How can a small protein satisfy the exposed backbone of a β-sheet while covering oily side chains that lie among charged ones? That is the problem this site on a flavin-nucleotide-binding protein from Nitrososphaerota poses for a 63-residue minibinder. All structures and binding effects here are computed, not measured.

Target sequence: MHSHPLGEKLENIKRNSNVGFEVDRHICFLPSYYFHPTDASQADTLYISVVMKGNAVIVEDTEEKAEALNMLMDKYQTEGEYESLDSHMSSVHEVTVIKVVPKEMRGKYKIGQHWAPAYRLKMAKKILGRERNEQAKVILEIMGIEILSDGNLKIREEPVI

Starting binder, the initial lead: RRVRRVEVVENDGDGTDVEFNPEPVELYLVETGDRILLAAFKAADDADALDLDKFDASVRLFS

Backbone model:
């Protein structure tokens, strides 16, 4: 059971609106056997990480809260039908929504740019062979790799974010 | 508006560092139980080089 003093978090933001936070996108796990027959420490990941610093405020306007919650629904529930949340619902009033306006945004990424093109294609073939087709397409697109109609792989562009 | 790269720095073996222009980005975080989720971001209209909607937030708020 997680019991949090919500009042403390809200009071901390009211006292100091300067916040730091990080968002991450895990792209792909790279099993160690892509790199070494037996050394587990060779396992790696492709990822994008963004660290942000900025000002946070607690959203008081219930229409703004409802909009944010509907965007959360759109992000995580892509199936089914539901009534949009609106400012009259108690669930909207009860949820804490925080708005952050970033002053700094810094990223770090590993999406294949750290490999020479030939090696990048070699790794892309391994990824294509392990990952589900829909996920593999997204991963290779992020890596700047095009899957041709005949199934061959081609570097389309340098992978940058 | 979009989140644009400001500078791509050298890859030092752990990944590539980059700075973004955060203007005009706004993010919405929703607190649920013991975690905070990134609900969405608003940027000016059509240009967003970085799709933050595909990220999960790990938020550490400090004072």
């Amino acid at each position: 059971m997680h019991s949090h003093p919500l009042g403390e978090k809200l009071e901390n933001i009211k006292r100091n609106s300067n916040v730091g936070f990080e968002v991450d996108r895990h792209i792909c796990f790279l099993p160690s056997y892509y790199f070494h027959p037996t050394d587990a420490s060779q396992a790696d990941t492709l990822y994008i990480s963004v660290v942000m610093k900025g000002n946070a405020v607690i959203v008081e306007d219930t229409e703004e809260k409802a909009e944010a919650l509907n965007m959360l629904m759109d992000k995580y529930q892509t199936e089914g039908e539901y009534e949009s949340l609106d400012s009259h619902m108690s669930s909207v009033h009860e949820v804490t929504v925080i708005k952050v306006v970033p002053k700094e945004m810094r990223g770090k990424y590993k999406i294949g740019q750290h490999w020479a093109p030939a090696y990048r294609l070699k790794m892309a073939k391994k990824i294509l062979g392990r990952e589900r087709n829909e996920q593999a397409k997204v991963i290779l697109e992020i890596m700047g790799i095009e899957i041709l109609s005949d199934g061959n792989l081609k570097i389309r562009e340098e992978p940058v974010i | 508006r979009r989140v644009r790269r400001v500078e791509v720095v050298e890859n030092d073996g752990d990944g590539t560092d980059v700075e973004f222009n955060p203007e005009p980005v706004e993010l919405y975080l929703v607190e649920t139980g013991d975690r905070i989720l990134l609900a969405a971001f608003k940027a000016a209209d059509d240009a967003d080089a970085l799709d933050l909607d595909k990220f999960d937030a790990s938020v550490r708020l400090f004072s």

## Positions 20 and 58

What happens with F to V at position 20 and S to K at position 58? Predicted affinity decreases. In the binder's second strand, valine keeps the backbone hydrogen bond to target M105 but loses phenylalanine's contacts with R106 and I161. That may outweigh the loop lysine's new salt bridge to target D24.

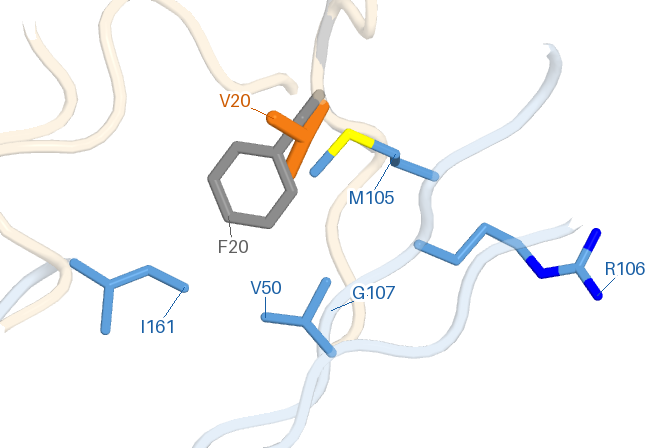
F to V at position 20, old side chain gray and new orange, with target M105, R106 and I161 in blue. The close-ups each come from a single predicted structure, whose polar contacts are dashed; some don't hold up in repeat predictions, and the text doesn't count them.

## Positions 13 and 27

How do G to D at position 13 and L to V at position 27 fare? They bring a predicted gain, and this candidate becomes the current lead. The loop aspartate grazes target H114. In the third strand, valine gives up target M52 but keeps F21, P102 and the backbone bond to V100. These contacts do not clearly explain the gain.

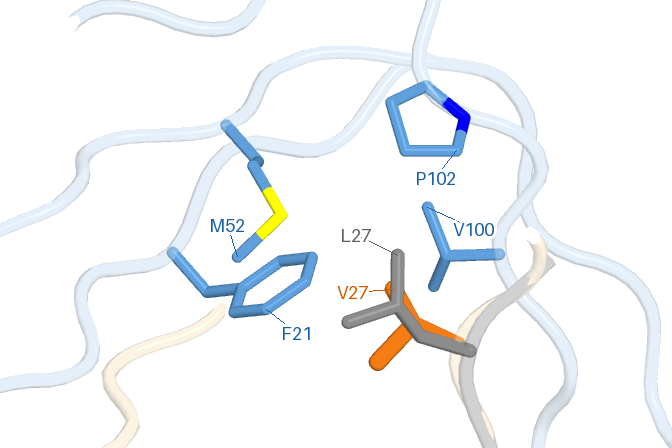
L to V at position 27, with target F21, M52, V100 and P102.

## Positions 5 and 59

What about R to M at position 5 with V to T at position 59? Predicted affinity holds steady, and the lead stays. Both loop residues at position 5 only brush target V160 and I161, while threonine gives up valine's contact with target F21.

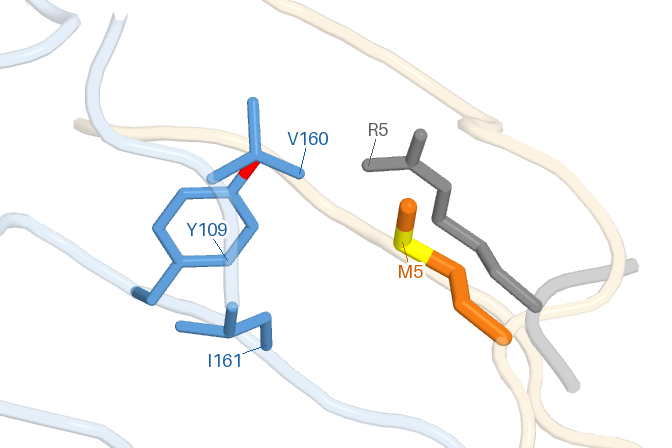
R to M at position 5, with target Y109, V160 and I161.

## Position 63

What does S to V at position 63 do? The prediction is essentially unchanged, so serine stays. At the binder's tip, valine touches target N12 as well as N16, without evident benefit.

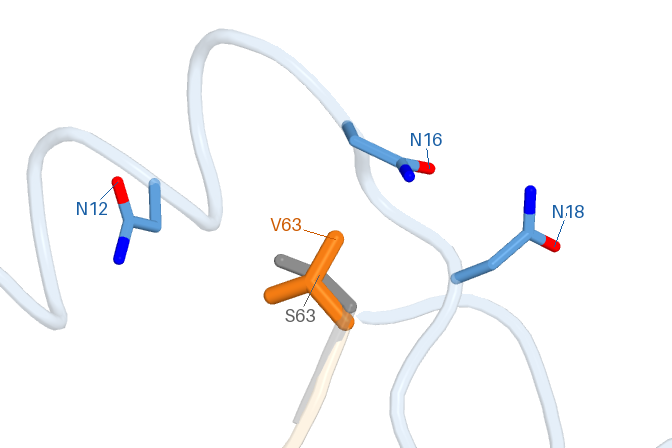
S to V at position 63, with target N12, N16 and N18.

## Positions 16 and 19

What follows from T to M at position 16 and E to K at position 19? Predicted affinity stays level, and neither second-strand substitution is kept. Methionine trades a hydrogen bond to target Q113 for packing against Q113 and I161, retaining the backbone bond to Y109. Position 19 makes only glancing contact either way.

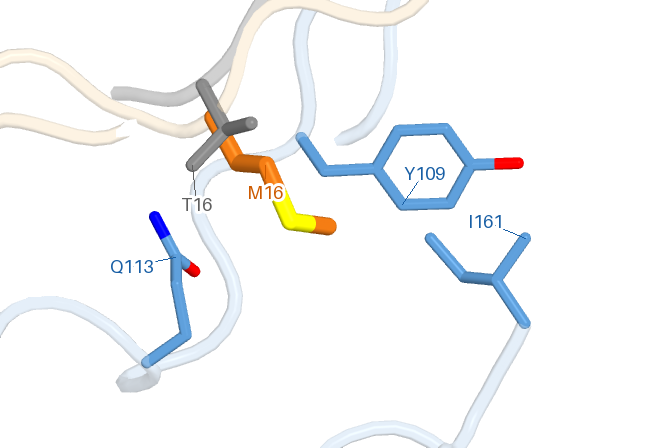
T to M at position 16, with target Y109, Q113 and I161.

## Positions 14 and 59

How about D to G at position 14 and V to Q at position 59? Predicted affinity increases, and both carry forward. Glutamine leaves target F21 and skims K9. Glycine makes little contact, but its flexibility may help neighboring binder D13 form its new salt bridge to target K108 and backbone hydrogen bond to K110. Neither substitution's share is isolated.

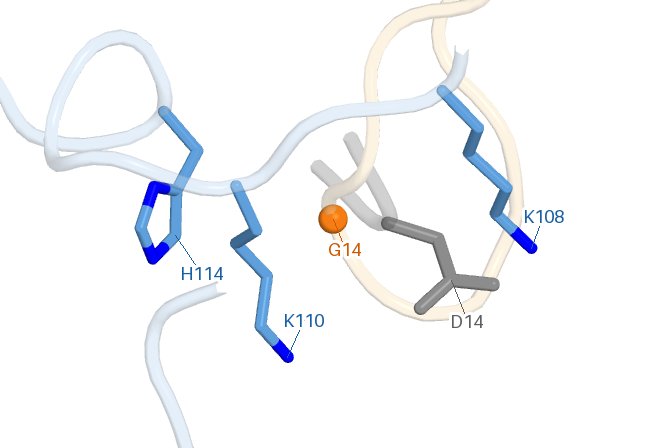
D to G at position 14, with target K108, K110 and H114.

## Positions 31 and 54

What comes of E to Q at position 31 and K to A at position 54? The result is a predicted loss. In the third strand, neutral glutamine forfeits the salt bridge to target K9 and a hydrogen bond to L6, though it gains a backbone bond to T96. The loop alanine still touches target R25. Either substitution could be responsible.

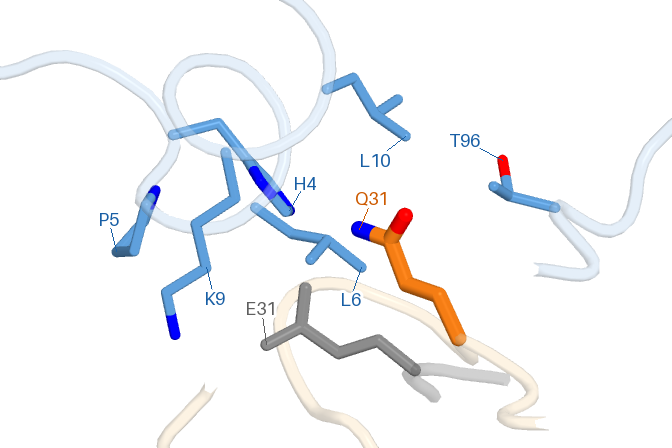
E to Q at position 31, with target L6, K9 and T96.

## Position 15

What is the effect of G to S at position 15? Predicted affinity increases, making this candidate the current lead. Where glycine only skimmed the surface, the second-strand serine rests against target K108, whose salt bridge shifts from binder D13 to D17. A better fit around this lysine plausibly explains the gain.

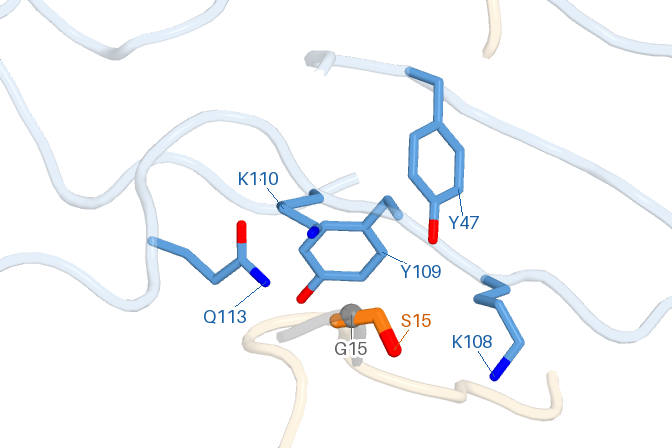
G to S at position 15, with target Y47, K108, Y109, K110 and Q113.

## Positions 26 and 55

How do E to D at position 26 and F to L at position 55 compare with the lead? Predicted affinity decreases. The shorter third-strand acid loses its salt bridge to target K99. The loop leucine keeps target V23 and adds V50, but loses D24, R25, I48 and a backbone hydrogen bond to K75. Reduced reach may matter at both positions.

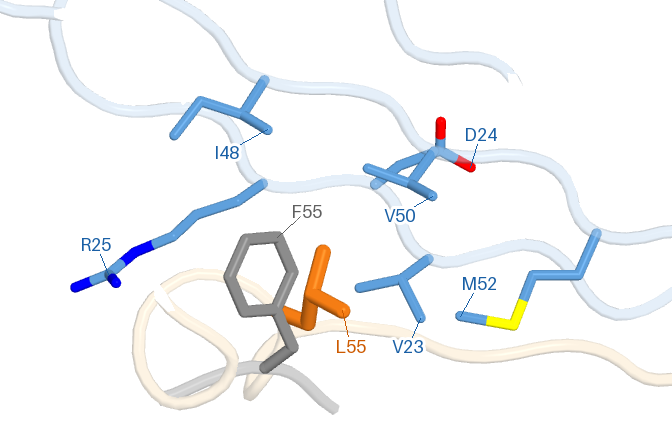
F to L at position 55, with target V23, D24, R25, I48 and V50.

## Positions 10 and 63

What if E to R at position 10 accompanies S to V at position 63? The pair gives a predicted loss. The first-strand arginine gains a salt bridge to target E158 and valine touches N12, but binder E26 loses its bridge to target K99. Since this valine is neutral in an earlier lead, arginine is the likelier cause.

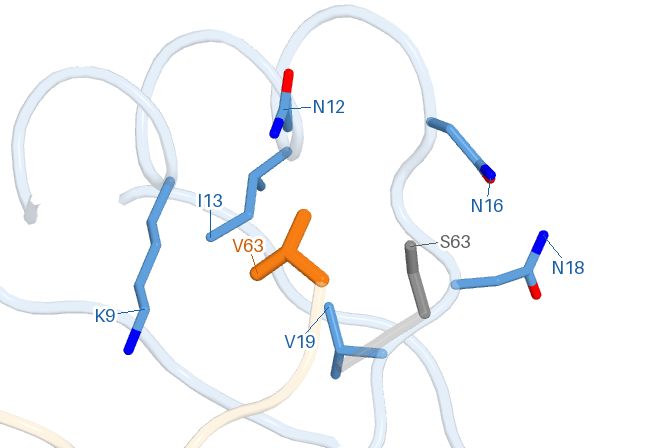
S to V at position 63, with target N12, N16, N18 and V19.

## Position 54

How does K to S at position 54 fare? Predicted affinity decreases sharply. The loop lysine lies against target R25, which serine scarcely reaches. Despite the like charges, lysine's long hydrocarbon stem may supply useful packing. Binder L61 also loses contact with target F21.

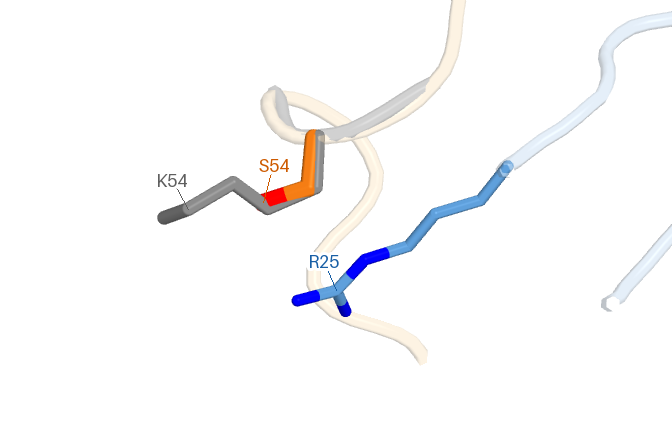
K to S at position 54, with target R25.

## Position 52

What happens with L to V at position 52? A large predicted loss follows. This loop leucine sits against target M52, whereas valine only grazes M105. The shorter, β-branched side chain probably cannot reach the same oily patch, and binder V18 also loses target I161.

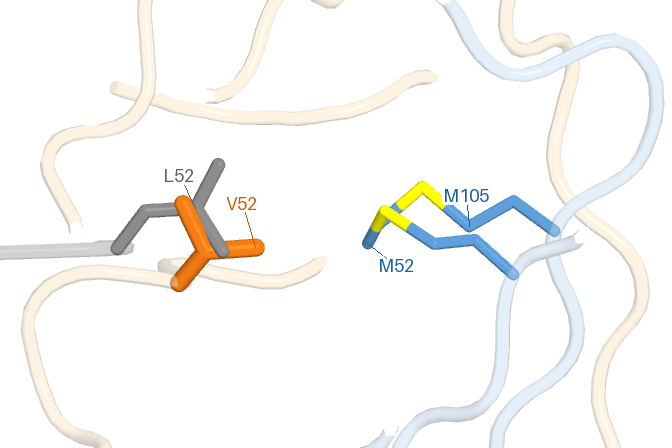
L to V at position 52, with target M52 and M105.

## Positions 20 and 49

What about F to L at position 20 with A to S at position 49? Predicted affinity is about the same, so the lead stands. Unlike valine earlier, leucine preserves packing against both target M105 and I161, suggesting that reach matters more than aromaticity here. Loop position 49 has no lasting target contact either way.

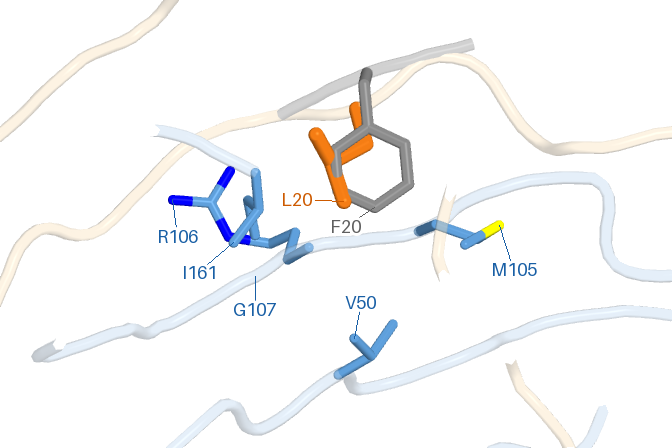
F to L at position 20, with target M105, R106 and I161.

## Positions 55 and 63

What comes of F to L at position 55 with S to V at position 63? Predicted affinity decreases. Leucine touches target V23, I48 and V50 but again loses D24, R25 and the bond to K75. Valine meets target N12 and N16, as in its neutral solo test, which points to the missing ring.

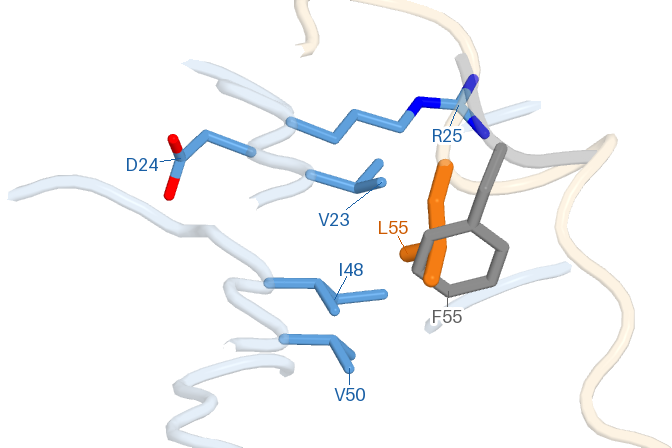
F to L at position 55, with target V23, D24, R25, I48 and V50.

## Positions 50 and 62

How do L to I at position 50 and F to R at position 62 fare? These loop substitutions bring a predicted loss. Isoleucine contacts target M105 in place of I161. Arginine keeps the backbone bond to target G20 but loses the ring's packing against G20 and F21. Either change could contribute.

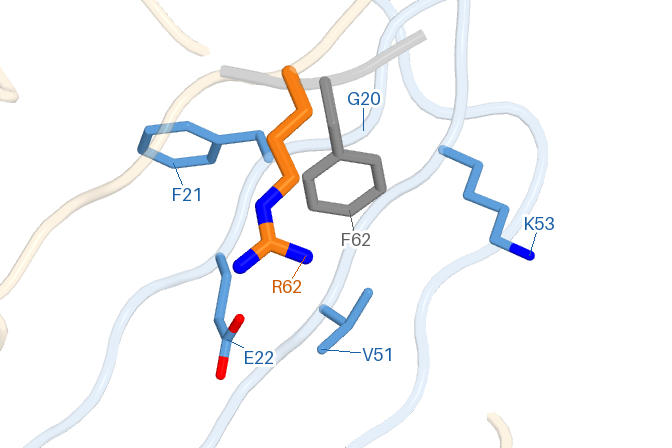
F to R at position 62, with target G20, F21 and E22.

## Positions 28 and 62

What follows from Y to L at position 28 and F to L at position 62? Predicted affinity decreases greatly. In the third strand, leucine keeps target A68 and K99 but loses V59, M71, V97 and tyrosine's hydrogen-bond partner E64. Position 62 again loses its packing against target G20 and F21. Both rings may matter, though neither is tested alone.

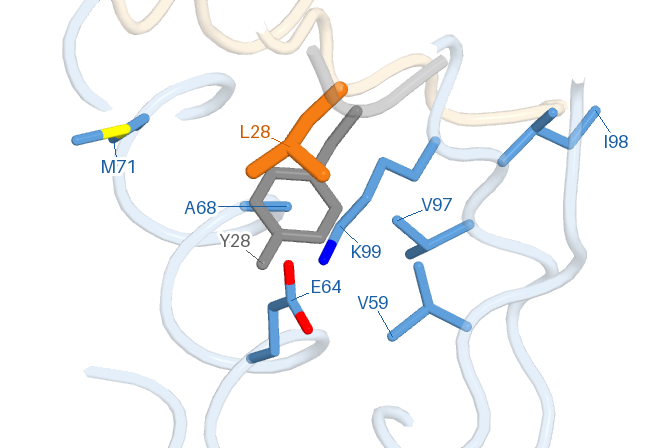
Y to L at position 28, with target V59, E64, A68, M71, V97 and K99.

## The resulting binder

The best design shows a large predicted gain over the start. It carries G to D at position 13, D to G at position 14, G to S at position 15, L to V at position 27 and V to Q at position 59.

Final sequence: RRVRRVEVVENDDGSTDVEFNPEPVEVYLVETGDRILLAAFKAADDADALDLDKFDASQRLFS

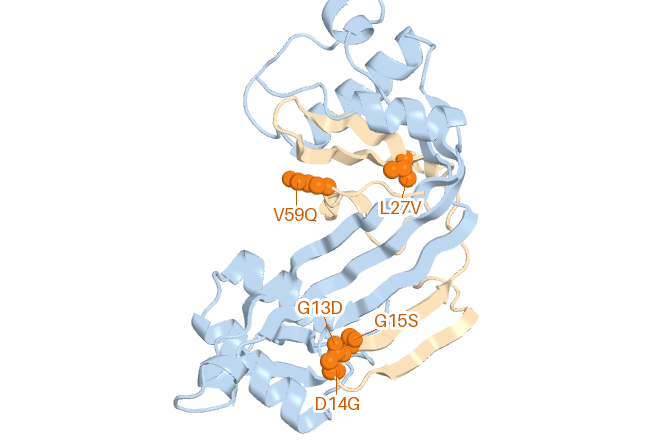
The final complex, target pale blue and binder pale orange, with side chains that differ from the start as orange spheres.

What does this target want? The predictions favor backbone pairing: binder positions 16, 18 and 20 with target Y109, G107 and M105; 27 and 29 with V100 and I98; and 56, 58 and 62 with D24, E22 and G20.

Among binder side chains, single substitutions support serine at 15, leucine at 52 and lysine at 54. Paired substitutions suggest a large hydrophobic residue at 20, aromatic rings at 28, 55 and 62, glycine at 14, and glutamates at 26 and 31 facing target lysines. The predictions disfavor shortening side chains until they lose their main partners, and an added salt bridge does not guarantee a gain.